# Mutating a nanobody against a Butyrivibrio DUF5082 protein

The target was a DUF5082 domain-containing protein from Butyrivibrio, possibly just one domain of it. The binding site was a helical surface mixing charged and polar side chains with hydrophobic ones.

Target sequence: MGRHSEIHELEREIARCEEELRVLDSKERIIRRLQAEIADEVETPVKSYDMTLADGFRGTLESNAEDMKSQIYSETRRAQDHTSEFLSDMARARERIREHIEKCQRRIDHLWAEIEAESRNNAM

Starting nanobody (113 residues): DVQLQASGGGSVQAGGSLRLSCVASQNIDSFLDMGWYRQVPGSQRERVALIGKAYILYAGSVEGRFTISRDNAKNSIYLQMNNLKPEDSAVYYCRARGDGPYWGQGTQVTVSS

Backbone model:
Amino acid sequence: MGRHSEIHELEREIARCEEELRVLDSKERIIRRLQAEIADEVETPVKSYDMTLADGFRGTLESNAEDMKSQIYSETRRAQDHTSEFLSDMARARERIREHIEKCQRRIDHLWAEIEAESRNNAM
Amino acid sequence: DVQLQASGGGSVQAGGSLRLSCVASQNIDSFLDMGWYRQVPGSQRERVALIGKAYILYAGSVEGRFTISRDNAKNSIYLQMNNLKPEDSAVYYCRARGDGPYWGQGTQVTVSS
């Protein structure tokens, strides 16, 4: 593979990597928005809701409501923790993609330096 | 044919700031990326910063001090250079990557101690 052909292939690889980064950034934005909405609209109201309406008495209905409240909160927390782990994985993937782009850019720069050196030598 | 016009170079004292501009003769969305390289006489050009549509890369020696940005409406990229050091003195060249490499004419940056 000649130097110009290798440069072209590396540029196509960078373009593919950039599209992957764009997709990851779009998905992260959506996931973070949804995570914040769940915190504001589910976790906070559920955590702060007081099911104790009458002093000193808890009937079967109030006990069932407390159990449902606790279950909703627990399952929501588990889902939010899983989402946070996924966001961390996305951050690591973005970093590896950026490292790959940088490697491609270094190789392209090296290939152009070789092309320029050969052109200078031929002109001599 | 693509024309790149670089400007904003000059002389400053160490610790000072400069802002470089590069205007392209066409829509910069058509390029894979654009960036800045610099050259000291007798050395090869070295990469300073690159900006694509979804990535920015900096040389380690300038990270934290330089910021590259783009303005698609003005077909321009910029390099904000803060906390300049004498070793940053060089001719700075704007580069665009299209169907081949395109280079601007360069602008001199000189940092006095």

Residues are numbered sequentially along each chain, without an antibody numbering scheme. All structures and binding outcomes here were computed, and none was measured. Each candidate was made from the current lead, initially the starting nanobody, and compared with it.

## G52N, L57W and P101Y

Together, G52N, L57W and P101Y came out far behind in the prediction. In the binder, CDR2's G52 had grazed the target's E18, L57 had rested against its E102, and CDR3's P101 had met its W112. All three side chains grew, but with no reliable pose, no single culprit could be identified.

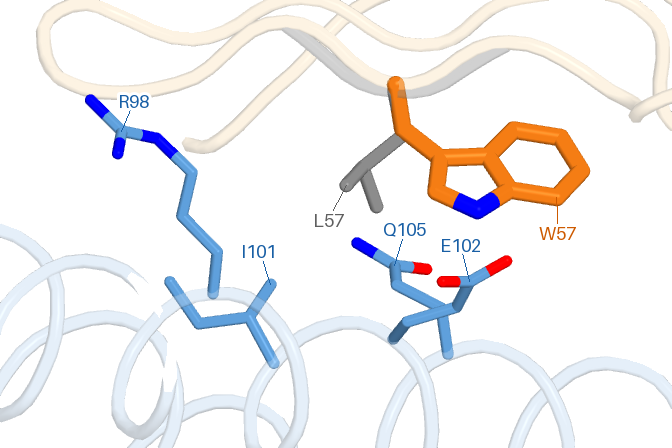
L57W overlaid on the earlier pose near R98, I101, E102 and Q105, with the old side chain gray, the new one orange and target residues blue. The close-ups each come from a single predicted structure, whose polar contacts are dashed; the text follows the consensus of the predictions, so the two can differ.

## A54G

A54G was expected to hurt badly. This CDR2 alanine had leaned on the target's E18 and hydrogen-bonded to it through the backbone. Glycine removes a methyl group and loosens the chain, and the variant found no convincing placement.

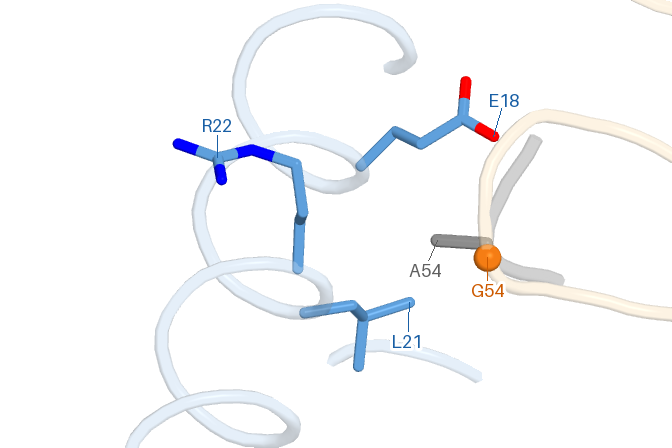
A54G overlaid on the earlier pose, near target E18, L21 and R22.

## L50F, A54P and R97G

The prediction put L50F, A54P and R97G well behind, without a dependable complex. The binder's L50 and R97 had both touched target Q105, and R97 also met E11. Proline lacks a backbone NH, so it may have disturbed A54's bond to E18, though the three effects could not be separated.

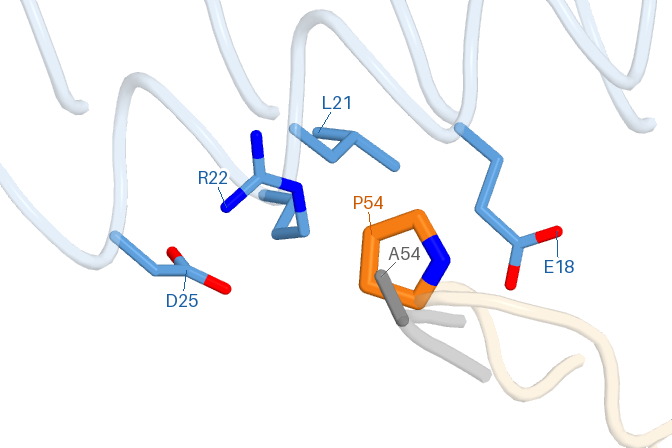
A54P overlaid on the earlier pose, near target E18, L21, R22 and D25.

## R97N

R97N came out ahead in the prediction and became the current lead. The CDR3 arginine had lain against target E11 and hydrogen-bonded to Q105, whereas the shorter asparagine only brushed Q105. Those reduced contacts did not explain the gain.

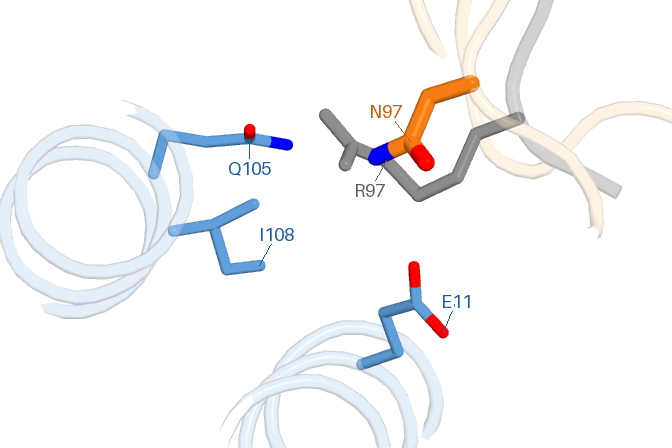
R97N beside target E11, Q105 and I108.

## A54G with N97

On the new lead, A54G fell far behind in the prediction. The alanine had held its backbone bond to target E18 and rested against both E18 and R22. With glycine, the pose was again uncertain.

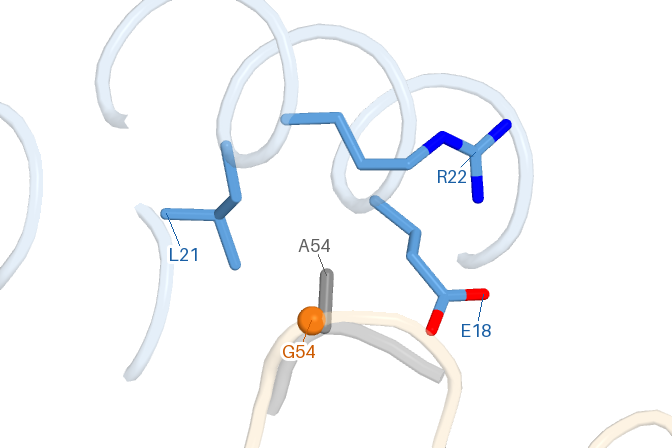
A54G overlaid on the earlier pose, beside target E18, L21 and R22.

## D33N, N97R and G98L

D33N, N97R and G98L were expected to help, and all three were carried forward. The restored arginine now formed a salt bridge with target E11. In CDR1, N33 only skimmed Q105, to which D33 had hydrogen-bonded. The binder's G98 had grazed E11, but L98 made no lasting contact.

Elsewhere, binder R47 and L57 gained packing against Q105, and L57 also reached target I101. Binder L32 lost I14, and R95 lost its salt bridge to D109. Pairing arginine with glutamate while removing a nearby negative charge plausibly helped, but no mutation could be credited alone.

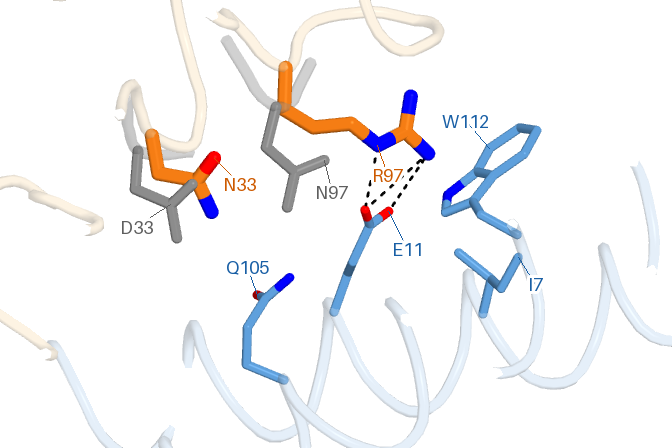
N97R and D33N with target I7, E11, Q105 and W112.

## L57R

L57R was expected to hurt considerably and gave no trustworthy pose. The leucine had nestled against target I101, E102 and Q105. Arginine might have paired with E102, but its long, charged side chain probably made a poor substitute for that compact packing.

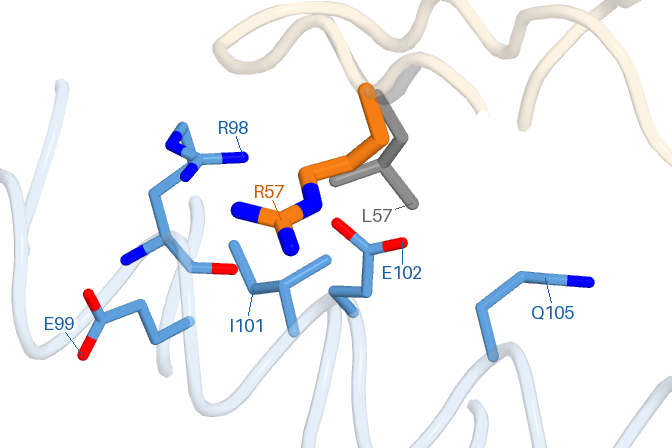
L57R overlaid on the earlier pose, near target R98, E99, I101, E102 and Q105.

## A54Y, Y55K and L57V

Combining A54Y, Y55K and L57V left the candidate far behind in the prediction, with its placement unresolved. This CDR2 stretch had covered target I14, E18, I101, E102 and Q105. The mutations added bulk at 54, traded a ring for a charge at 55 and shortened 57, any of which could have spoiled the fit.

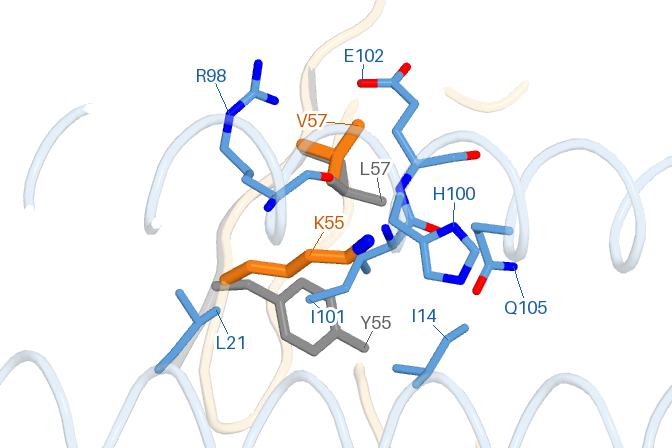
Y55K and L57V overlaid on the earlier pose, near target I14, L21, R98, I101, E102 and Q105.

## L57F

L57F came out a long way behind in the prediction. Phenylalanine kept target I101 and E102 and reached R98, but lost Q105. Binder L32 and K53 gained packing on I14 and E18 respectively, without rescuing the result. Hydrophobicity alone was apparently insufficient at 57, and leucine's shape may have mattered.

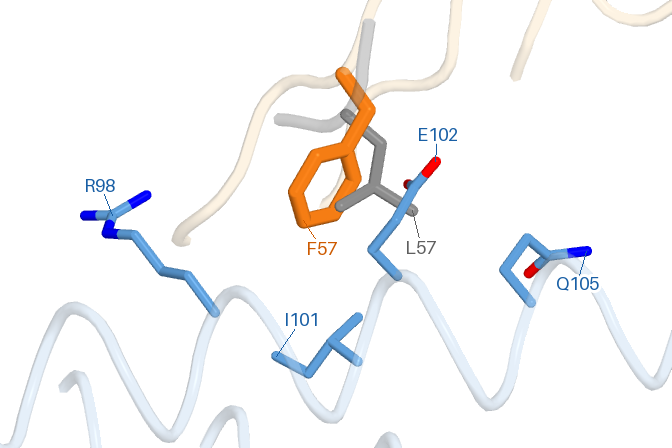
L57F against target R98, I101, E102 and Q105.

## N33R, I56F and L57E

A large predicted setback followed N33R, I56F and L57E, and no reliable complex emerged. Binder N33 and I56 had only lightly touched target Q105 and R98 respectively. L57E put a negative charge where leucine had met the acidic E102, a plausible but unisolated cause.

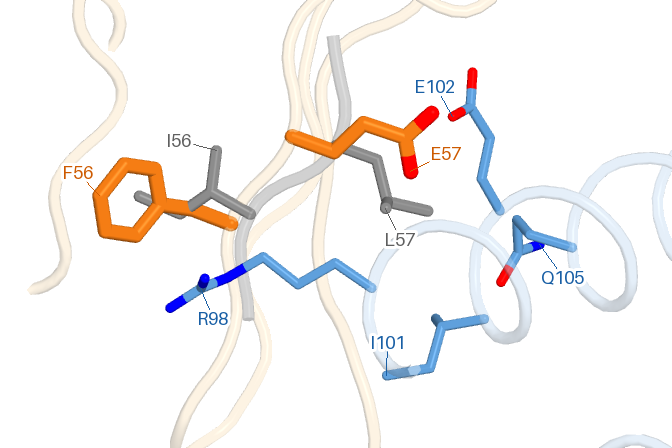
L57E and I56F near target R98, I101, E102 and Q105.

## L57Y

L57Y, too, was expected to hurt sharply, leaving the pose in doubt. As with phenylalanine, a broad ring seemed ill suited to leucine's place against target I101, E102 and Q105.

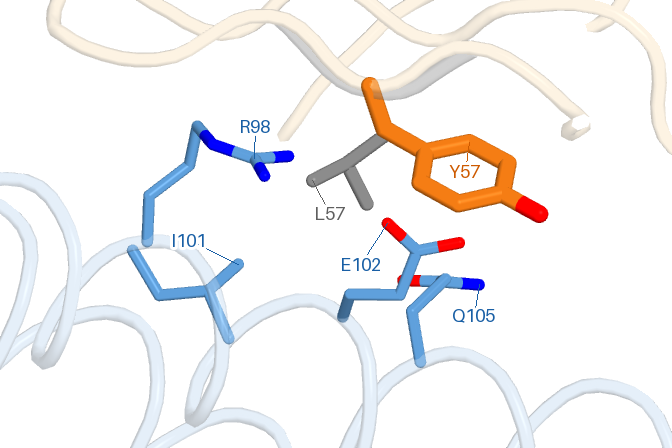
L57Y overlaid on the earlier pose, near target R98, I101, E102 and Q105.

## A54G with N33, R97 and L98

This time A54G came out ahead in the prediction and joined the current lead. Glycine gave up alanine's packing and backbone bond to target E18 and just grazed L21. Binder K53 exchanged its own backbone bond to E18 for packing, while Y55 gained contact with L21.

A more flexible loop may have settled differently here. The same mutation had fared badly on two earlier leads, so its benefit seemed to depend on the surrounding sequence, for reasons the contacts did not reveal.

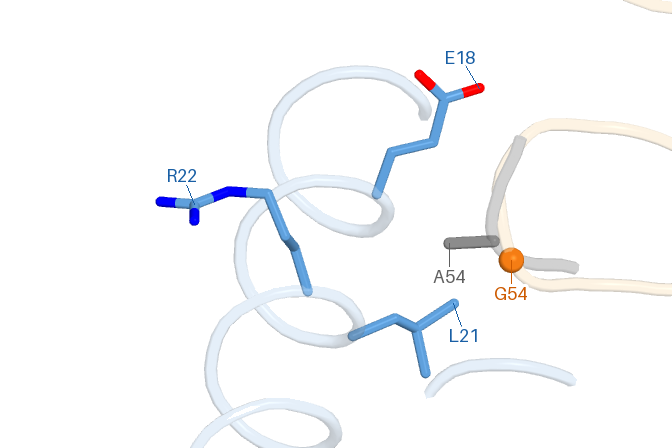
A54G beside target E18, L21 and R22.

## L50V

L50V was expected to hurt, though less than the other setbacks. Leucine had reached target Q105, while valine, one carbon shorter, made no consistent contact. Binder R47 also lost its packing on Q105 and sat near the like-charged R106. A new hydrogen bond from binder N33 to Q105 apparently did not compensate.

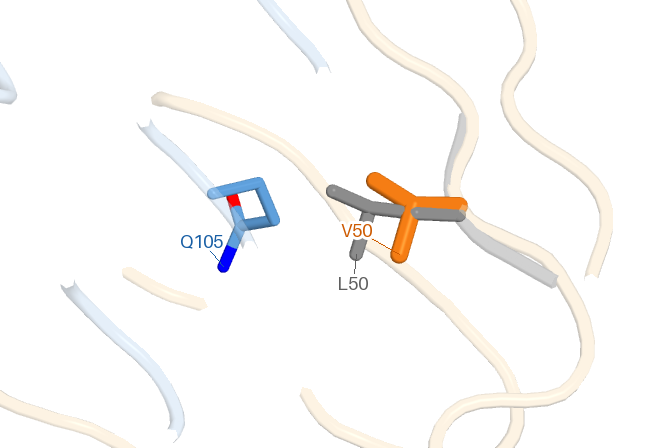
L50V beside target Q105.

## L57W

Tried alone, L57W finished far behind in the prediction, with no credible placement. Tryptophan was probably too bulky for leucine's spot against target I101, E102 and Q105, consistent with the two smaller aromatic replacements.

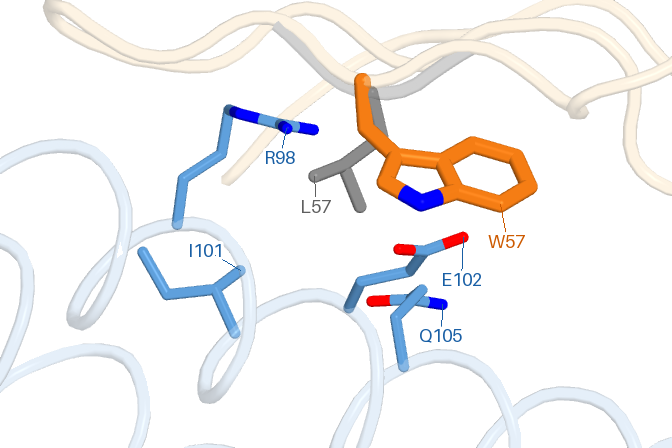
L57W overlaid on the earlier pose, beside target R98, I101, E102 and Q105.

## Y55G

Y55G was expected to do serious harm, and its pose could not be established. The tyrosine had spanned target I14, E18, L21 and I101. Removing the side chain presumably left that largely hydrophobic patch uncovered.

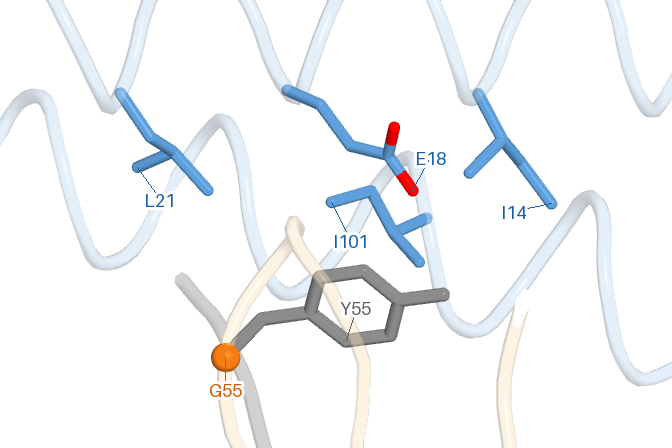
Y55G overlaid on the earlier pose, near target I14, E18, L21 and I101.

## K53N, Y55R and R97H

K53N, Y55R and R97H trailed by a wide margin in the prediction and yielded no firm pose. They altered three binder contacts at once: K53 against target E18, Y55 on the hydrophobic patch, and R97's salt bridge to E11. Their individual costs remained unknown.

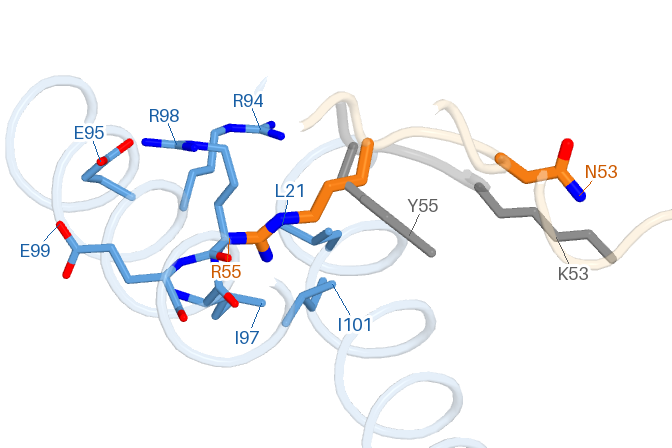
Y55R and K53N overlaid on the earlier pose, near target L21, R94, E95, I97, R98, E99 and I101.

## The final design

The best design carried D33N, A54G and G98L, with R97 back in place. It came out far ahead of the start in the prediction, with a confidently modelled interface.

Final sequence: DVQLQASGGGSVQAGGSLRLSCVASQNIDSFLNMGWYRQVPGSQRERVALIGKGYILYAGSVEGRFTISRDNAKNSIYLQMNNLKPEDSAVYYCRARLDGPYWGQGTQVTVSS

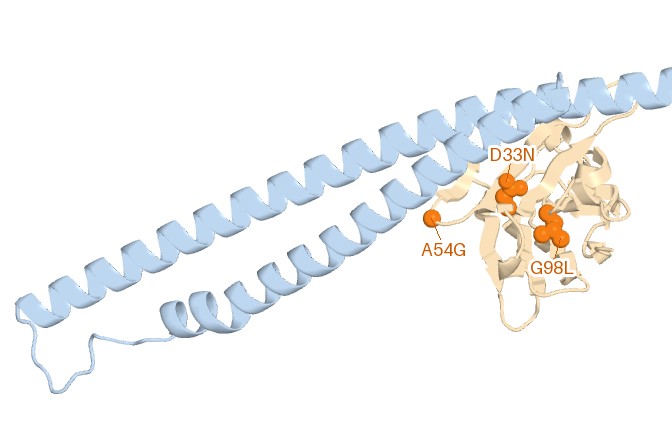
The whole final complex, with the target pale blue, the binder pale orange and side chains that differ from the start as orange spheres.

## What this target wants

The predictions favored a CDR2 that packed closely against the helices. That meant a large ring at binder position 55, with tyrosine covering target I14, E18, L21 and I101. It also meant leucine at 57 against I101, E102 and Q105, and leucine at 50, long enough to reach Q105.

Around this core, the final model paired binder arginines with target acids: R97 with E11, and framework R47 and R45 with D109 and E116. Binder Y37 hydrogen-bonded to D109, K53 rested on E18, and P101 met W112. These contacts were mostly not tested individually, and asparagine at 97 had once beaten arginine.

The predictions argued against aromatic or charged residues at 57, shortening 50, and stripping the ring from 55. They favored glycine at 54 only in the lead carrying N33, R97 and L98, so that mutation should be reassessed whenever the rest of the binder changes.